# Editing a nanobody against UPF0235 protein COX92_01455

The target, bacterial UPF0235 protein COX92_01455: MKIFVRVKPKAKEEKVEKIDDINFNVQVRALPEKGKANRAVIRALADYFNIGQSNIQIVSGSKSKLKIIEITKR

The starting binder, a nanobody: QVQLVETGGGSVQAGDSLTLSCAASERISSFEPLGWYRQVPGKEREPVAALRTSDGIANYADSVEGRFTISRDNAKNTMYLRMSSLKPEDTAVYYCAALGRLRGGTDSIYWGQGTQVTVSS

Co-folded model of the target and the binder:
């Protein structure tokens, strides 16, 4: 399953908001520095979907506000 | 404030192709992502396709992947949905949407008025 994830770093609170089945907003506290926000996004989505982090991969847009993320469900 | 207007809807037979257009009152390159949604009466509006406008990469709902193509023409300020191999279950009102801004602004979602697509068996 592939989703678009719009990321807001440096947020006051971490939050995953489902817009619809293929579009999500994710807020993370992490700074938008090399990989920190990306790792926080992966953790937040893993918690949201209740799956291991290894099932979540940023397939495009690692340096972009809007990412394509692949989620491998059980 | 942002106005989106769909055109190109109509009645077709199963297996036909149809292309929808969406014109915007602002530059469509200002939004990311752009999207197409559809709604069957009595059901929730569902996503069909979304476009990352910065590089043109698309994402699709499973039910339409391989049959539908989202695209845009920045010069004409228009987004498109090319639908092929249409099925009766594709019958719906189709909406274009601007789901966020590329830079700054609000996170408001802007919707078009909808255009009817009817696919007969």
């Amino acid at each position: 399953m592939k989703i678009f994830v719009r990321v807001k770093p440096k947020a006051k609170e971490e939050k995953v908001e489902k817009i619809d089945d293929i579009n999500f907003n994710v807020q993370v506290r992490a700074l938008p520095e090399k990989g920190k926000a990306n790792r926080a996004v992966i953790r937040a989505l893993a918690d949201y979907f209740n799956i291991g982090q290894s099932n979540i991969q940023i397939v495009s847009g690692s340096k972009s506000k809007l990412k394509i993320i692949e989620i491998t469900k059980r | 404030q942002v106005q989106l207007v769909e055109t190109g809807g109509g009645s077709v037979q199963a297996g036909d192709s149809l292309t929808l257009s969406c014109a915007a009152s602002e530059r469509i390159s200002s939004f990311e992502p752009l999207g197409w949604y559809r709604q069957v009466p009595g059901k929730e509006r569902e996503p069909v396709a979304a476009l990352r406008t910065s590089d043109g990469i698309a994402n699709y709902a499973d039910s339409v992947e391989g049959r539908f193509t989202i695209s845009r023409d920045n010069a004409k300020n228009t987004m498109y949905l090319r639908m092929s191999s249409l099925k009766p279950e594709d019958t719906a009102v189709y909406y274009c949407a601007a789901l966020g801004r590329l830079r700054g602004g609000t996170d408001s979602i802007y919707w078009g008025q909808g255009t009817q697509v009817t696919v007969s068996s």

The site is mostly β-strand. Target F4, L66 and I68 offer hydrophobic surface, with charged K2, R6 and D20 nearby. The nanobody meets it with all three CDR loops and part of its framework. Numbering runs sequentially along each chain, without an antibody scheme.

Every structure here is computed, and every gain, loss or tie is an estimate rather than a measurement.

## Round 1: R52W

Binder R52, in CDR2, lies against target F4, L66 and I68 and hydrogen-bonds to S60 and the L66 backbone. What's the binding verdict on R52W?

Prediction: Unfavorable, with weaker binding. No reliable pose emerges. Tryptophan probably cannot match arginine's combination of a flexible stem and a tip rich in hydrogen-bond donors.

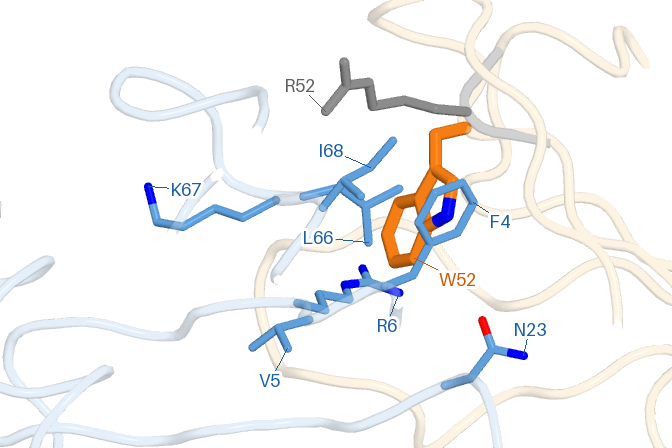
R52W overlaid on the earlier pose near target F4, L66 and I68, with the old side chain gray, the new one orange and target residues blue. Dashes in these pictures mark polar contacts in a single prediction; the text follows the consensus of the predictions, so the two can differ.

## Round 2: E32L/R52I

Binder E32, in CDR1, rests on target L66, which R52 also contacts. What is the net effect of E32L/R52I?

Prediction: A net loss in binding. The placement is uncertain. Losing R52's hydrogen bonds may matter, but either edit could be responsible.

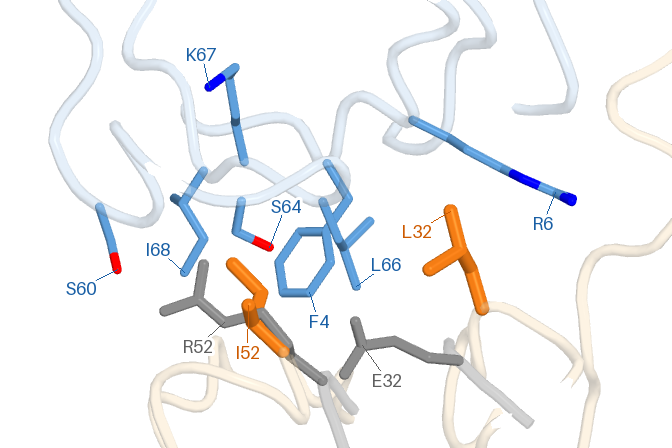
E32L/R52I near target F4, S60, L66 and I68.

## Round 3: A50D

Binder A50, in CDR2, sits against target F4. A50D would impair recognition: true?

Prediction: True, recognition suffers. The model finds no convincing pose. A larger, charged side chain plausibly fits badly against the aromatic ring.

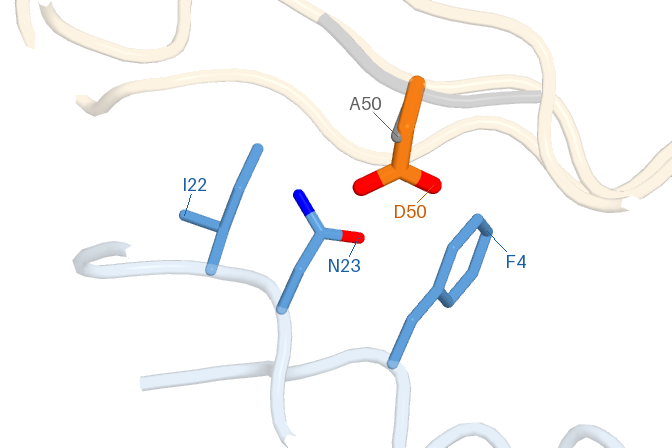
A50D overlaid on the earlier pose near target F4, I22 and N23.

## Round 4: R52Y/D107F

Binder R52 links to target S60 and L66, while D107, in CDR3, forms a salt bridge with target R6. What's the verdict on R52Y/D107F?

Prediction: Unfavorable, with weaker binding. No pose is dependable. Two charged contact residues go at once, so their effects cannot be separated.

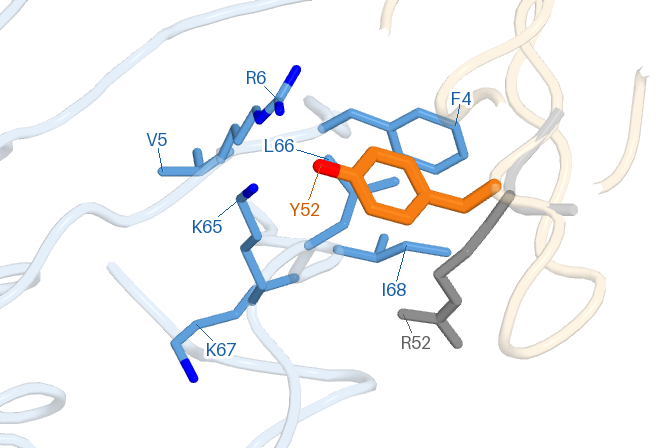
R52Y from this pair, overlaid on the earlier pose near target F4, R6 and L66.

## Round 5: G105F

Binder G105, in CDR3, makes no lasting target contact. What is the net effect of G105F?

Prediction: A net gain in binding, making this the running best. The ring meets target R6, K8 and N25, and the backbones of binder L102 and G104 hydrogen-bond to target K65. The long arginine and lysine stems likely give the ring enough packing to help offset the loss of D107's salt bridge.

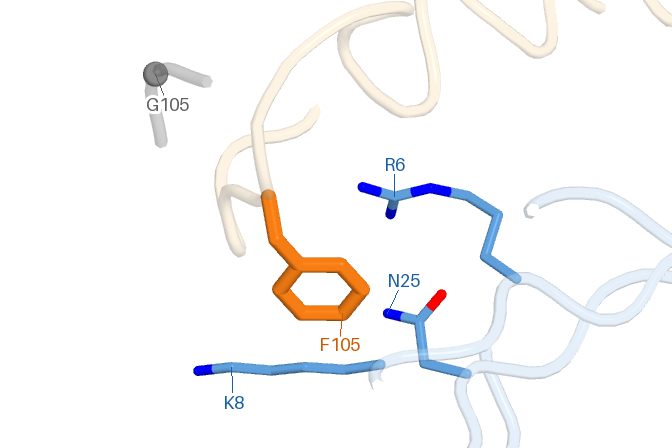
G105F near target R6, K8 and N25, with the old binder overlaid on the new pose.

## Round 6: E32D

Binder E32 leans on target L66. E32D would impair recognition: true?

Prediction: True, recognition declines. The pose becomes uncertain. Since the charge is unchanged, side-chain reach or loop shape is the likelier cause.

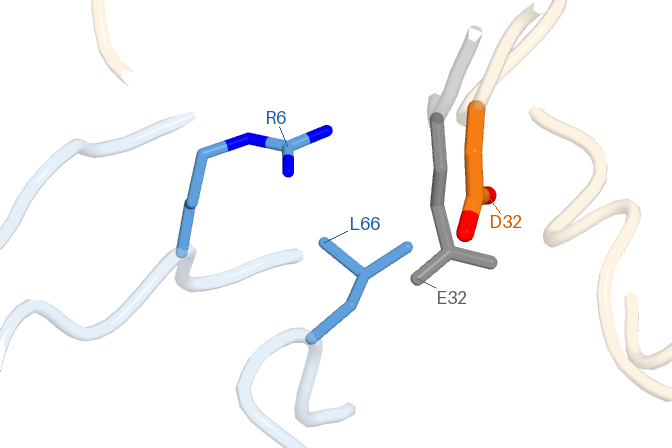
E32D near target R6 and L66.

## Round 7: N59V

Binder N59, in CDR2, touches target K2 and F4 and hydrogen-bonds to the K2 backbone. What's the verdict on N59V?

Prediction: Favorable, with stronger binding, and the running best gains V59. Valine contacts target K2, I3, F4, I22 and I68, so this largely hydrophobic patch seems to value packing above the hydrogen bond. Elsewhere, binder E32 gains a backbone hydrogen bond to target R6, while F105 slips off target R6 and K8 and G104 loses its bond.

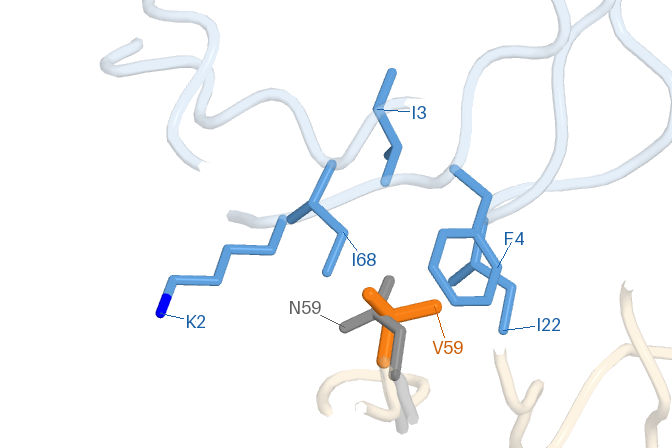
N59V among target K2, I3, F4, I22 and I68.

## Round 8: A50V

Binder A50 lies against target F4. What is the net effect of A50V?

Prediction: A net loss in binding. Valine reaches target I22 as well, but binder P33 loses touch with target F4. Taken with A50D, this suggests little room beyond a methyl group.

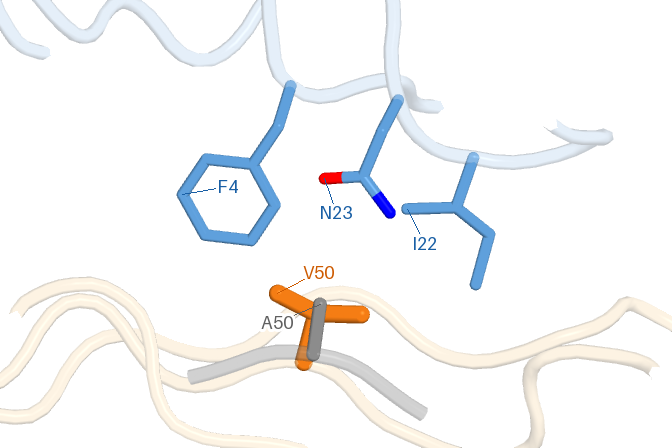
A50V near target F4, I22 and N23.

## Round 9: L99F

Binder L99, in CDR3, rests on target N23. L99F would impair recognition: true?

Prediction: Not true; recognition holds about steady, and L99 stays. Phenylalanine meets the same target residue, apparently gaining little from its bulk. New contacts elsewhere, including binder Y37's hydrogen bond to target N23, bring no clear benefit.

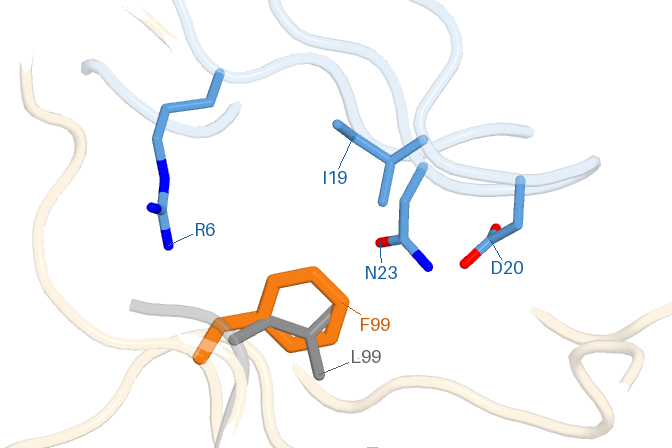
L99F near target R6, I19, D20 and N23.

## Round 10: I57V/V59N

Binder I57, in CDR2, contacts target I68, and V59 sits in the patch around target F4. What's the verdict on I57V/V59N?

Prediction: Unfavorable, with weaker binding. V57 only grazes target F4 and I68. N59 regains its hydrogen bond but leaves target I3, I22 and I68. Thinner hydrophobic packing from either edit could explain the drop.

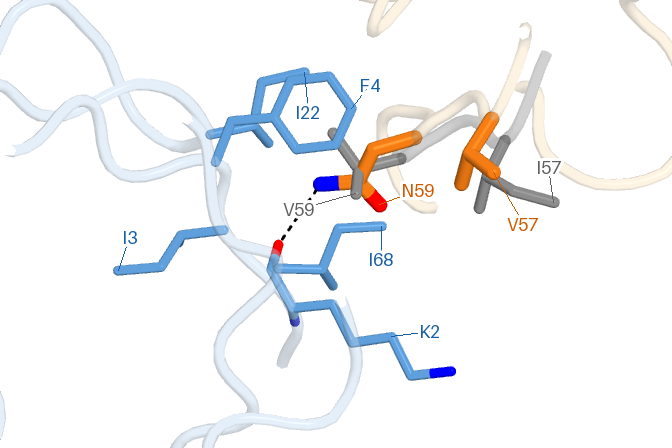
I57V/V59N near target K2, I3, F4, I22 and I68.

## Round 11: L51V/G100A

Binder L51, in CDR2, just brushes target F4, as G100, in CDR3, does target R6. What is the net effect of L51V/G100A?

Prediction: A net gain in binding, and both edits join the running best. The contacts remain glancing and don't explain it. The loops may be better supported, but neither edit can be credited alone.

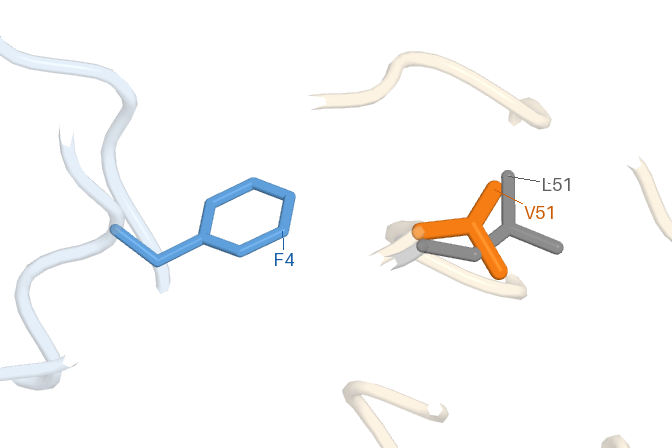
L51V from this pair, near target F4.

## Round 12: P33A

Binder P33, in CDR1, nestles against target F4 and L66. P33A would impair recognition: true?

Prediction: True, and severely. Alanine hardly reaches either residue, and binder E32 loses its backbone bond to target R6. Hydrogen bonds gained elsewhere do not compensate. Proline probably supplies both a close fit and a fixed loop shape.

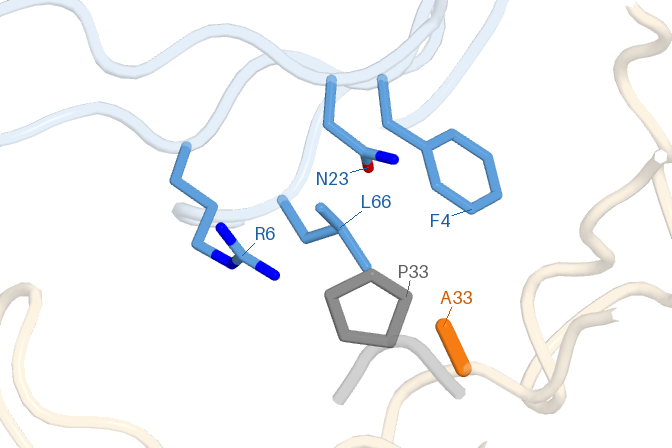
P33A near target F4, R6 and L66.

## Round 13: V59N

Binder V59 touches target K2, I3, F4, I22 and I68. What's the verdict on V59N alone?

Prediction: Strongly unfavorable, with much weaker binding. Asparagine bonds to the target K2 backbone again but keeps only K2 and F4 as neighbors. This isolated reversal supports the idea that the patch prefers a hydrophobic partner.

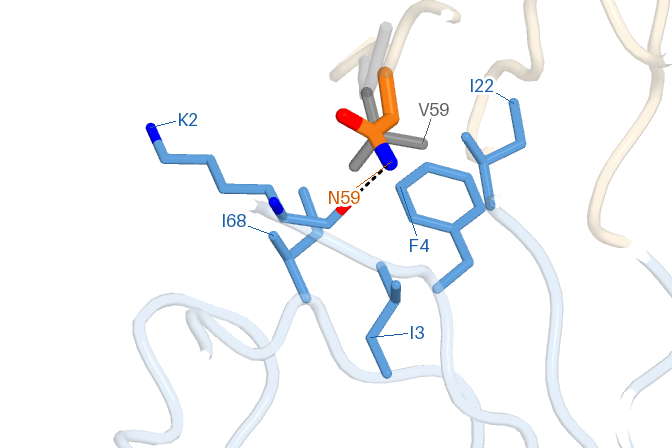
V59N among target K2, I3, F4, I22 and I68.

## Round 14: G104P

Binder G104, in CDR3, has no stable target contact in the running best. What is the net effect of G104P?

Prediction: A net gain in binding, so P104 is carried forward. Proline makes no lasting contact either. Replacing flexible glycine may instead hold CDR3 closer to its bound shape.

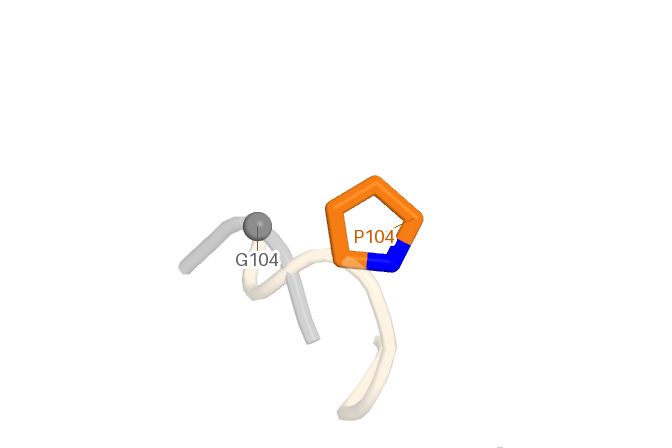
G104P, with no target residue close enough to draw.

## Round 15: P33L/V59N

Binder P33 and V59 share target F4, with P33 also on L66. P33L/V59N would impair recognition: true?

Prediction: True, by a wide margin. No trustworthy pose is found. V59N was already costly alone, so leucine's share is unknown.

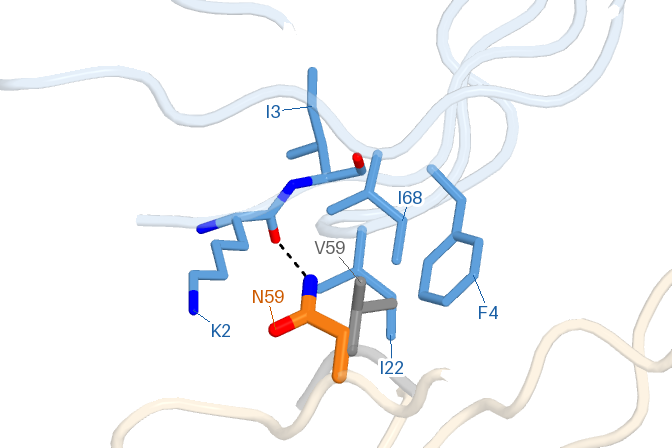
V59N from this pair, near target K2, F4 and I22.

## Round 16: E32P/F105W

Binder E32 touches target L66 and hydrogen-bonds through its backbone to target R6, which F105 again contacts. What's the verdict on E32P/F105W?

Prediction: Strongly unfavorable, with much weaker binding. The pose is unresolved. Proline lacks a backbone NH and may distort CDR1, while tryptophan may crowd target R6. Either could be the cause.

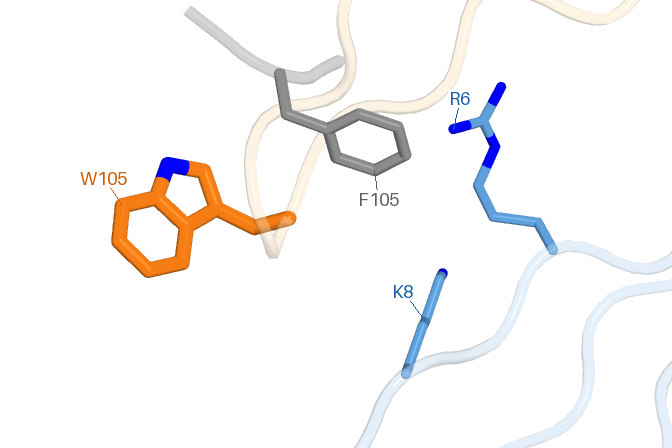
F105W from this pair, overlaid on the earlier pose near target R6 and K8.

## Round 17: R52W

Binder R52 still spans target F4, L66 and I68, bonding to S60 and the L66 backbone. What is the net effect of R52W on the current running best?

Prediction: A large net loss in binding. The nanobody docks differently, with W52 against target R6, K65 and L66 and without arginine's hydrogen bonds. R52 likely helps set the binder's orientation.

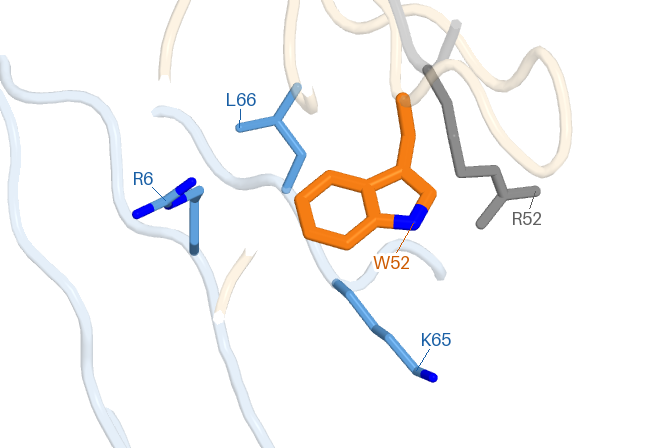
R52W near target R6, K65 and L66, with the old binder overlaid on the new pose.

## Round 18: P33I

Binder P33 contacts target F4 and L66. P33I would impair recognition: true?

Prediction: True, recognition falls sharply. Isoleucine keeps both contacts, yet binder E32 trades its backbone bond to target R6 for a salt bridge, and binder V59 and L99 lose some packing. As with alanine, the loss of proline's particular geometry seems to matter.

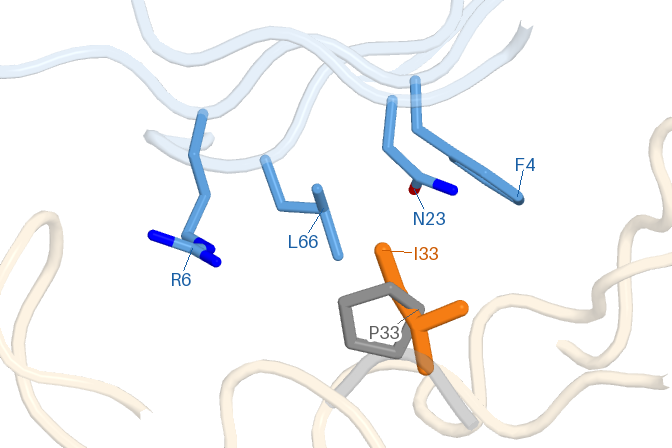
P33I near target F4, R6 and L66.

## Round 19: R52W/L99E

Binder R52 holds target S60 and L66, and L99 rests on target N23. What's the verdict on R52W/L99E?

Prediction: Strongly unfavorable, with much weaker binding. No credible pose appears. R52W alone could account for this, leaving glutamate's effect open.

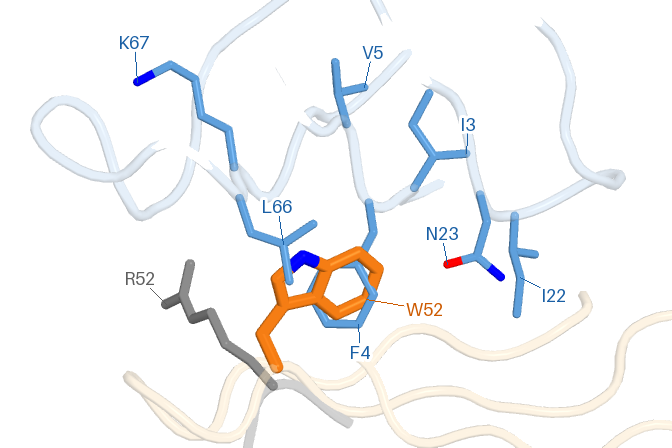
R52W from this pair, overlaid on the earlier pose near target F4, L66 and K67.

## What this target wants

The overall best comes from round 14 and carries L51V/N59V/G100A/G104P/G105F. It is predicted to bind far better than the start, with a confidently modelled interface.

Its sequence: QVQLVETGGGSVQAGDSLTLSCAASERISSFEPLGWYRQVPGKEREPVAAVRTSDGIAVYADSVEGRFTISRDNAKNTMYLRMSSLKPEDTAVYYCAALARLRPFTDSIYWGQGTQVTVSS

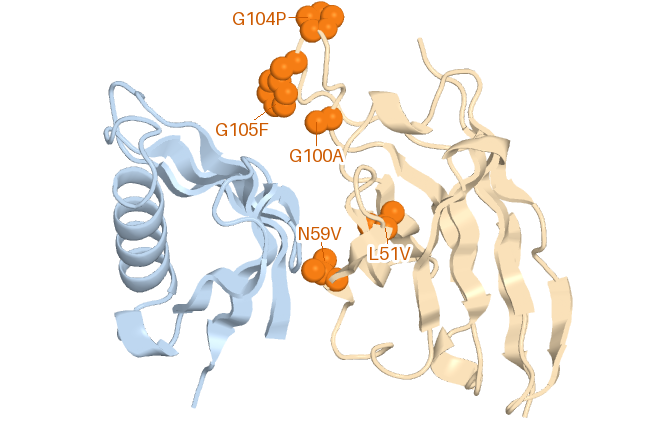
The final complex, with the target pale blue, the binder pale orange and the changed side chains as orange spheres.

The predictions favor a close hydrophobic fit around target F4. On the binder, that means proline at 33, small alanine at 50 and valine at 59, with I57 beside target I68. They also favor arginine at 52, which combines packing with hydrogen bonds to target S60 and L66, and glutamate over aspartate at 32.

In CDR3, the models prefer phenylalanine at 105, against target R6, and proline at 104. V51 and A100 help as a pair, and position 99 accepts leucine or phenylalanine. Binder Y37 and P47 meet the target around D20, and D107 ends up in a salt bridge with target K8, but none of the three is tested alone.

The predictions argue against replacing binder P33 or R52, enlarging A50, or returning position 59 to asparagine. Even an added hydrophobic contact can come at a cost when it disturbs the fit around target F4.